The target is a bacterial FHA domain-containing protein.

Target sequence: MRGRLIVQATQAVLPLPVGRSEVFIGREDPVSNVFPDIDLTDHGGDEGGVSRRHARIFVQGGQLYLEDLNSTNFTYVNQQKLTPGQPHPLSNGDEIRFGRVKLTFSM

Starting nanobody, numbered sequentially rather than by an antibody scheme: QVQLVESGGGLVQAGGSLRLSCAASGFTGRSRDSYWYRQAPGKEREWVAAIVGRTGSTEYADSVKGRFTISRDNAKNTVYLQMNSLKPEDTAVYYCYVPRRGGYWGQGTQVTVSA

Modelled complex:
Amino acid sequence: MRGRLIVQATQAVLPLPVGRSEVFIGREDPVSNVFPDIDLTDHGGDEGGVSRRHARIFVQGGQLYLEDLNSTNFTYVNQQKLTPGQPHPLSNGDEIRFGRVKLTFSM
Amino acid sequence: QVQLVESGGGLVQAGGSLRLSCAASGFTGRSRDSYWYRQAPGKEREWVAAIVGRTGSTEYADSVKGRFTISRDNAKNTVYLQMNSLKPEDTAVYYCYVPRRGGYWGQGTQVTVSA
């Protein structure tokens, strides 16, 4: 798995972990022992309503997919709300929003 | 309150090395996502390197990949940029950036690479 998420408000780069077939996105919660692979806590995740287990990115058949994990404030790709549990293909340049946190996916 | 202080800049000949430091104070708790940016005269500020997450995953701009290394020492709340094989094109003010709580920038440290 390769690529990155770029936080639109700050242009901060969040690299996808190399060599993984699945990564989890969300907000850190040490009390409940939740530590996402892509941690949005420092990137507006608290204020933007990002869930602790918000979404995942995974590889299937050489294609990257994004799936909402029944988040409280939803996941959007190019302004379209994702159906929880239903994988959505990711393409280079896609705009993603987790709650109110906006990102760009880049390969 | 929260402060980021860069140091280690200076004048160096092409092919030389410098190590920049960014000392952070006023933050509490966990590892912080940290970034280096640079701005050359008359140009927009550009991203250089990132170190993110609990494991310290790194990524670099193509123009510095293989020559620069970002690292951090969480016990000292300090982020480093080791710059090797410096080129005149690397001449810029280098800024550290921490996105936590809306974002903090250091005041910058000048790096000048002479031919």

All structures and outcomes below are computed predictions, and none has been measured in the laboratory.

What happens when the nanobody's CDR3 takes the mutations R100S+R101L? The modelled interface improves. Where R100 rested against the target's D42, the small serine forms a hydrogen bond with it. Position 101 makes no lasting contact as either arginine or leucine. Elsewhere, the binder's R32 gains a salt bridge to D42, and its R54 and T55 settle against the target's D37. A shorter side chain at 100 may leave R32 room to reach D42, though neither mutation is tested alone. This mutant becomes the current lead.

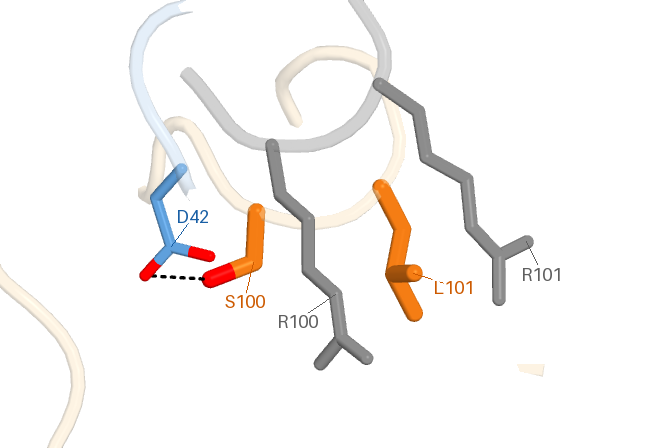
R100S+R101L near the target's D42, with old side chains in gray, new ones in orange and target residues in blue. These views use one predicted model apiece and draw its polar contacts as dashes; the text counts only contacts that most of the models share.

How does the lead respond to Y35V+R54Q, in CDR1 and CDR2? It becomes a much poorer predicted binder. Y35 lies against the target's A12 and V13 and hydrogen-bonds to the V13 backbone, whereas valine is short, has no hydroxyl and only grazes V13. Q54 still meets the target's D37 but loses the arginine's contact with F35. The binder's E59 also leaves V13, and S100 loses its bond to D42. New contacts, including a hydrogen bond from the binder's Y37 to the backbone of the target's Q11, do not compensate. Either mutation could be responsible, and both are dropped.

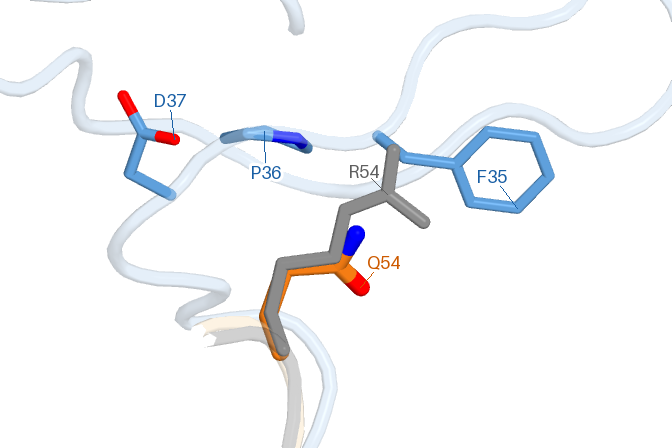
R54Q beside the target's F35, P36 and D37.

What if Y35V is paired with E59L in CDR2? The modelled interface deteriorates sharply, and the mutant has no reliable placement on the target. In the lead, E59 lies against the target's R4, V13 and P15 and forms a salt bridge with R4. Leucine could offer a nonpolar surface but cannot pair with that charge. Since the Y35 hydroxyl goes too, the mutant probably lacks useful polar anchors along the target's strands. The lead stays as it was.

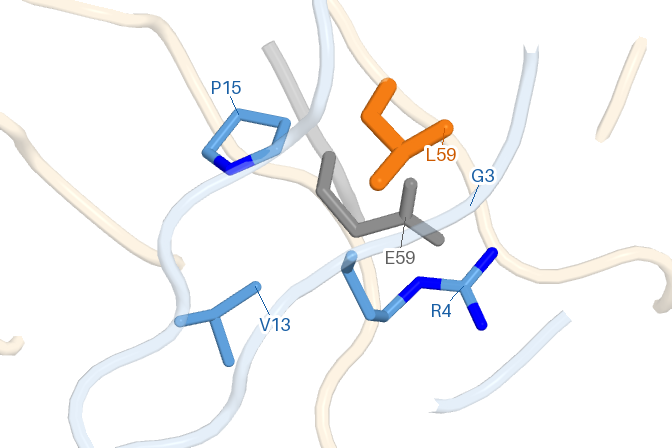
E59L with the target's G3, R4, V13 and P15.

How does D33N+A50V, in CDR1 and CDR2, fare? This is a far poorer predicted binder, with no dependable binding geometry. The lead's D33 hydrogen-bonds to the target's H43 but also sits near the like charge of D42, so a neutral asparagine might seem a relief. A50 only brushes the target's V13 and P15. Asparagine may be a poorer partner for H43, or the branched valine may crowd its surroundings, but the pair cannot distinguish these possibilities. Neither mutation is kept.

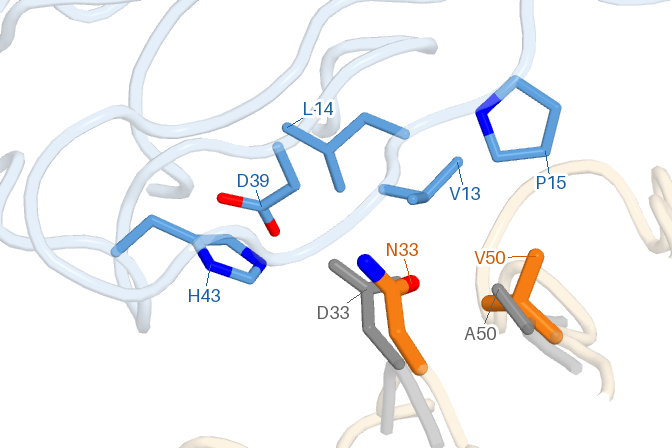
D33N+A50V with the target's V13, L14, P15, D39 and H43.

What does T55G do to CDR2? The modelled interface deteriorates badly. T55 nestles against the target's P17 and D37, and glycine, with no side chain, keeps neither contact. The binder's R54 also comes away from D37 and its S57 from P15, although the bond between binder Y37 and target Q11 appears again. This single mutation suggests that threonine both supplies contact surface and steadies the loop around it. T55 remains.

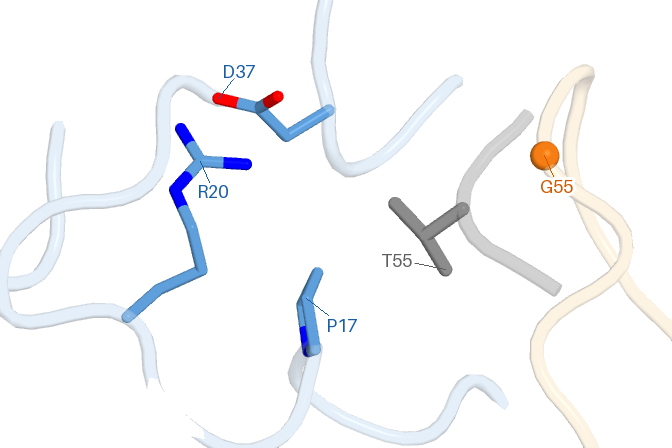
T55G near the target's P17, R20 and D37.

And what does a glycine do in CDR1, as S31G? The mutant is a better predicted binder. Neither serine nor glycine at 31 has a persistent contact with the target, so contacts do not explain the gain. Glycine allows backbone angles that other residues disfavor, which might help the loop position its neighbors R30 and R32. S31G joins R100S+R101L in the current lead.

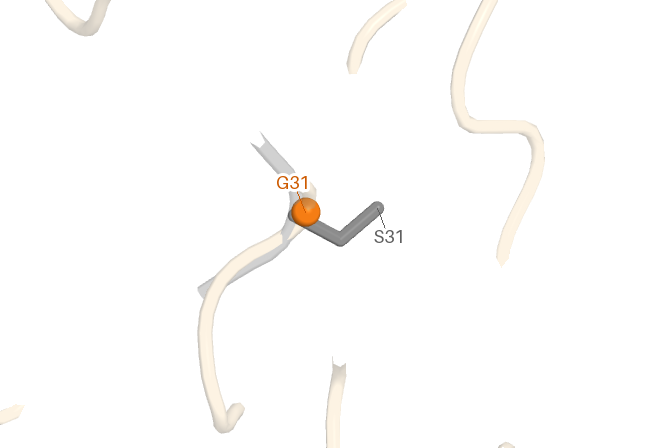
S31G, with no target residue close enough to be drawn.

Where does R30H+S57I, in CDR1 and CDR2, take the design? Its modelled interface deteriorates greatly. R30 reaches into an acidic patch on the target, forming salt bridges with E28, D39 and D42. Histidine is shorter and mostly uncharged at neutral pH, and here it holds no stable contact. I57 adds the target's P17 to the P15 contact that serine already had, but the binder's T55 loses P17, and R54 loses both D37 and a salt bridge to E28. Gains for the binder's Y35 and Y37 do not make up for this. Lost charge pairing and crowding in CDR2 are both plausible causes, and the lead is unchanged.

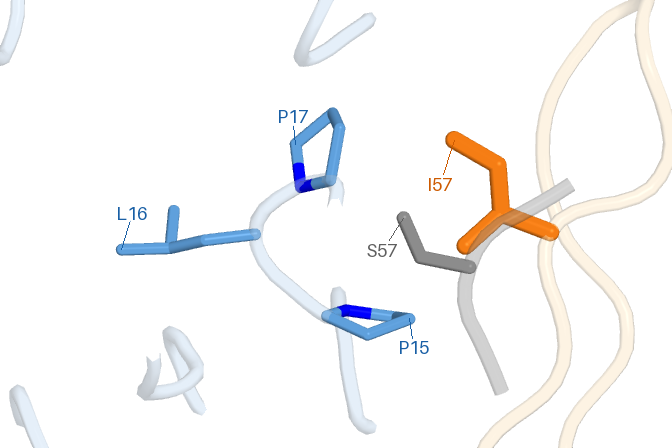
S57I beside the target's P15, L16 and P17.

What comes of D33F+P99H, in CDR1 and CDR3? The result is a much poorer predicted binder, whose position on the target is uncertain. In the lead, both residues meet the target's H43, D33 through a hydrogen bond and P99 by packing. Phenylalanine cannot make that bond, and histidine removes proline's restraint on the backbone. The larger rings may also overfill the space around H43. Both mutations are set aside.

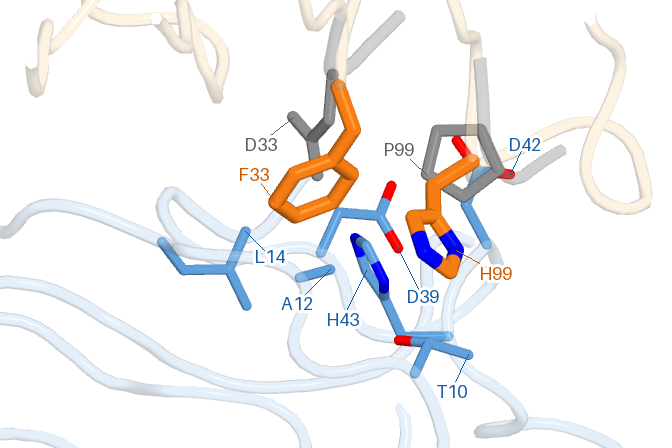
D33F+P99H laid onto the earlier design's pose, with the target's T10, A12, L14, D39, D42 and H43.

How about G29I, in CDR1? The modelled interface deteriorates severely, leaving no trustworthy arrangement of the complex. G29 has no regular contact with the target, so no lost contact accounts for this. A bulky, beta-branched isoleucine may prevent the backbone shape that aims the adjacent R30 at the acidic patch. The lead keeps its glycine.

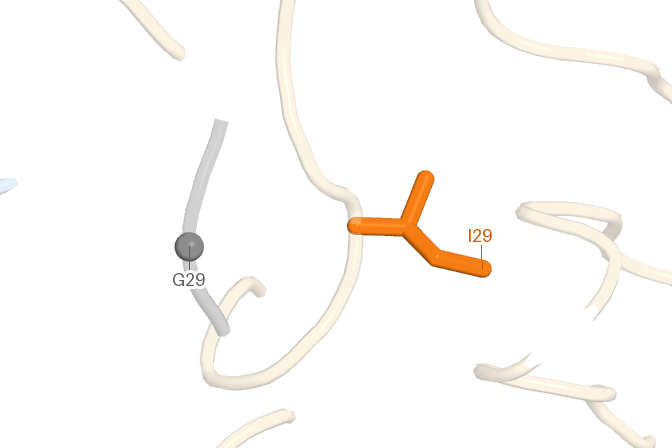
G29I laid onto the earlier design's pose, with no target residue close enough to be drawn.

What is the effect of G102S in CDR3? Predicted binding is essentially unchanged. Position 102 makes no sustained contact with the target as either residue. The binder's S100 loses its hydrogen bond to the target's D42, which suggests that this bond is not essential. With no clear gain, the mutation is not carried forward.

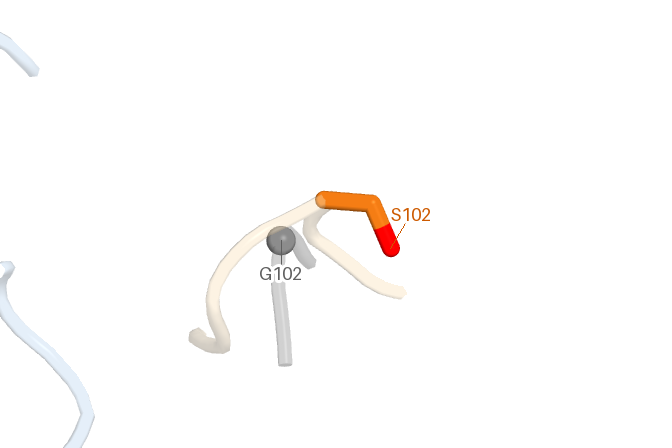
G102S, with no target residue near enough to be shown.

What follows from D33E in CDR1? The mutant is a far poorer predicted binder and has no well-defined pose. Glutamate keeps the charge and adds just one methylene group. That extra reach may spoil the hydrogen bond to the target's H43, or push the carboxylate toward its acidic D39 and D42. Unlike the earlier mutations at 33, this one comes alone, so it shows that a negative charge there is not enough. D33 stays.

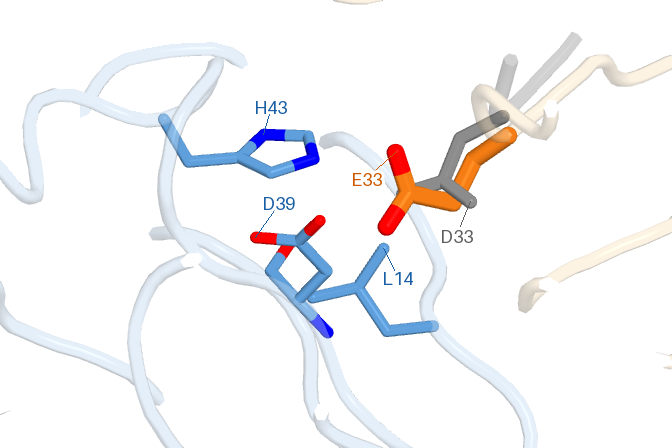
D33E with the target's L14, D39 and H43.

How does R32K+S57L, in CDR1 and CDR2, compare with the lead? The modelled interface deteriorates markedly. K32 preserves the salt bridge to the target's D42, and L57 touches P17 as well as P15. However, the binder's T55 loses P17 and D37, and R54 loses D37. As with S57I, the binder's Y35 gains the target's H43 and Y37 bonds to the Q11 backbone. The repeated pattern suggests that a bulky residue at 57 displaces the rest of CDR2, although a cost from lysine cannot be excluded. The pair is discarded.

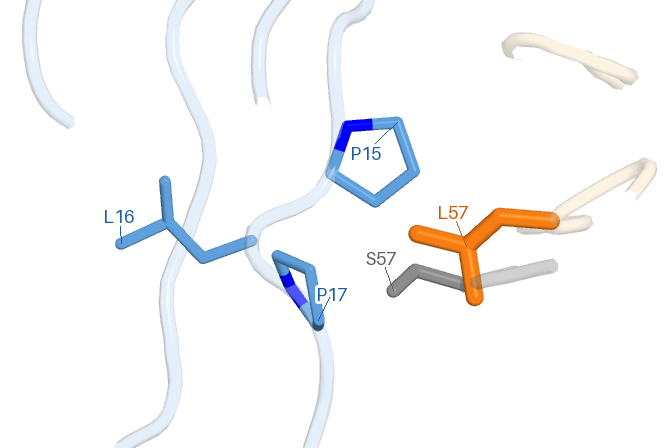
S57L beside the target's P15, L16 and P17.

What happens with R30H+E59W, in CDR1 and CDR2? This mutant is a much poorer predicted binder, and no convincing complex emerges. Histidine replaces the arginine that pairs with the target's E28, D39 and D42, while a large, neutral tryptophan replaces the glutamate that pairs with R4. Removing complementary charges from separate parts of the interface probably leaves too little to orient the nanobody. The lead stands.

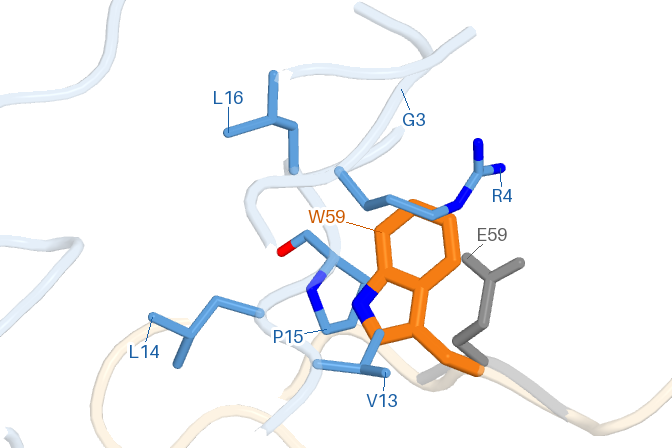
E59W laid onto the earlier design's pose, with the target's G3, R4, V13, L14, P15 and L16.

And if R30H is combined with S100G in CDR3? The modelled interface deteriorates heavily. H30 touches the target's T41 and D42 but makes none of the arginine's salt bridges. The binder's G100 and G31 form backbone hydrogen bonds with D42, and Y35 gains H43. Meanwhile R32 loses its salt bridge to D42, and R54 loses E28 and D37. Neutral contacts appear to be a weak substitute for charge pairing here. Every mutant containing R30H fares badly, though it is never tested alone. Neither mutation is retained.

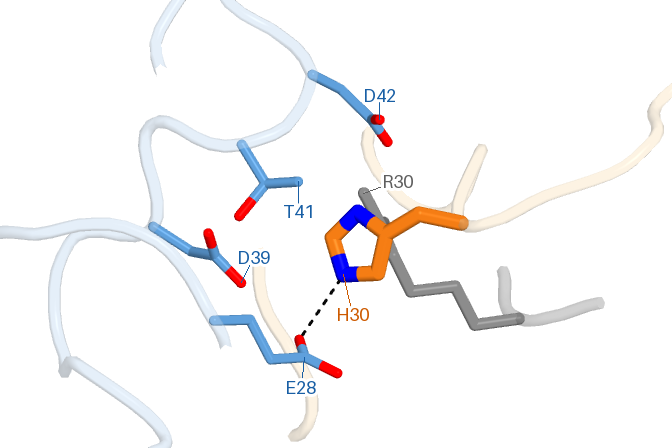
R30H with the target's E28, D39, T41 and D42, the old binder laid onto the new pose.

What does S57A+L101R, in CDR2 and CDR3, bring? It gives a better predicted binder. A57 lies against both P15 and P17 of the target, and unlike isoleucine or leucine it leaves the contacts of R54 and T55 intact. A methyl group seems to suit these nonpolar proline rings without crowding the loop. L101R restores the starting arginine, which still has no consistent target contact. The binder's P99 gains a contact with D42, while S100 loses its hydrogen bond to it. The credit cannot be divided between the mutations, and both enter the current lead.

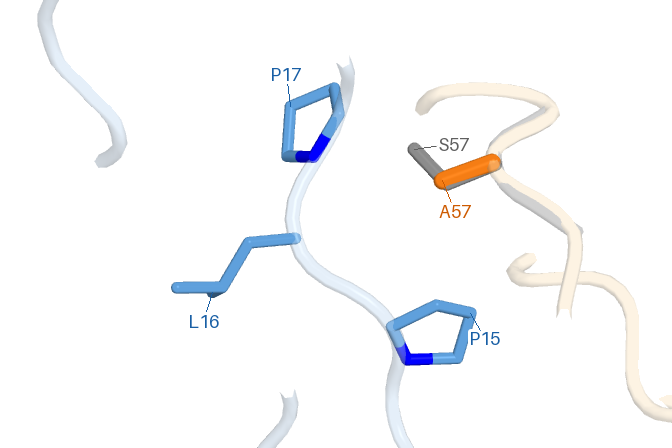
S57A beside the target's P15, L16 and P17.

What does P99K do in CDR3? The modelled interface deteriorates substantially. Lysine rests against the target's D42 and H43, just as proline does, but gains no salt bridge despite its charge. The binder's R101 adds a backbone hydrogen bond to D42, and T55 loses the target's P17. These modest shifts do not readily explain so large a drop. Proline's rigidity may help shape CDR3, which would also fit the result with P99H. The lead keeps P99.

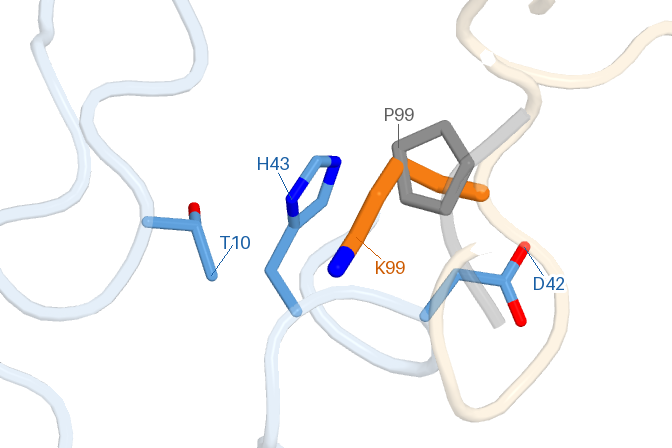
P99K with the target's T10, D42 and H43.

The best design overall carries S31G+S57A+R100S, with position 101 back to arginine. It is a far better predicted binder than the starting nanobody, and its interface is modelled with confidence.

Final sequence: QVQLVESGGGLVQAGGSLRLSCAASGFTGRGRDSYWYRQAPGKEREWVAAIVGRTGATEYADSVKGRFTISRDNAKNTVYLQMNSLKPEDTAVYYCYVPSRGGYWGQGTQVTVSA

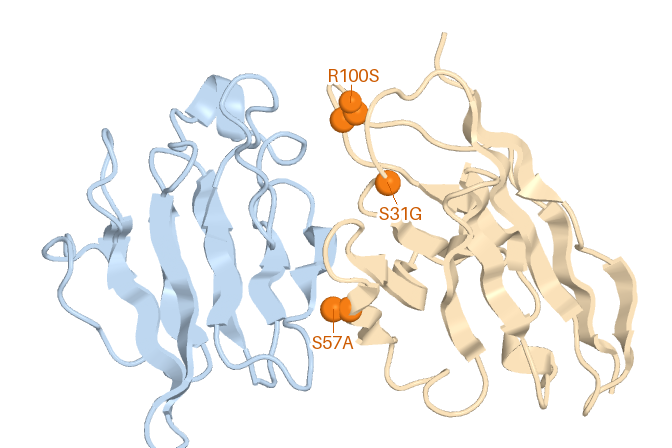
The whole final complex, with the target in pale blue, the binder in pale orange and side chains that differ from the start as orange spheres.

For this target, the predictions favor matched charges on either side of a closely fitted surface. The target's acidic E28, D39 and D42 suit long, positive side chains, supplied by the binder's R30 and R32, while its R4 pairs with the binder's E59. The target's H43 is best served by the short carboxylate of D33 and the compact ring of P99. Along the target's strand from A12 to P15, the binder's Y35 provides packing and a hydrogen bond to the backbone, with W47 and V52 adding nonpolar contact. In CDR2, R54 covers the target's F35 and D37, T55 meets P17 and D37, and a small alanine at 57 fits against P15 and P17.

The predictions also favor glycine at binder positions 29 and 31, probably for loop shape, and accommodate serine at 100. They argue most directly against lengthening D33, removing the side chain of T55, adding bulk at 29 or putting lysine at 99. Paired mutations suggest also avoiding large residues at 57, a shortened side chain at 35 and loss of charge at 30 or 59. New contacts tend not to help when they come at the expense of the salt bridges or the seating of CDR2.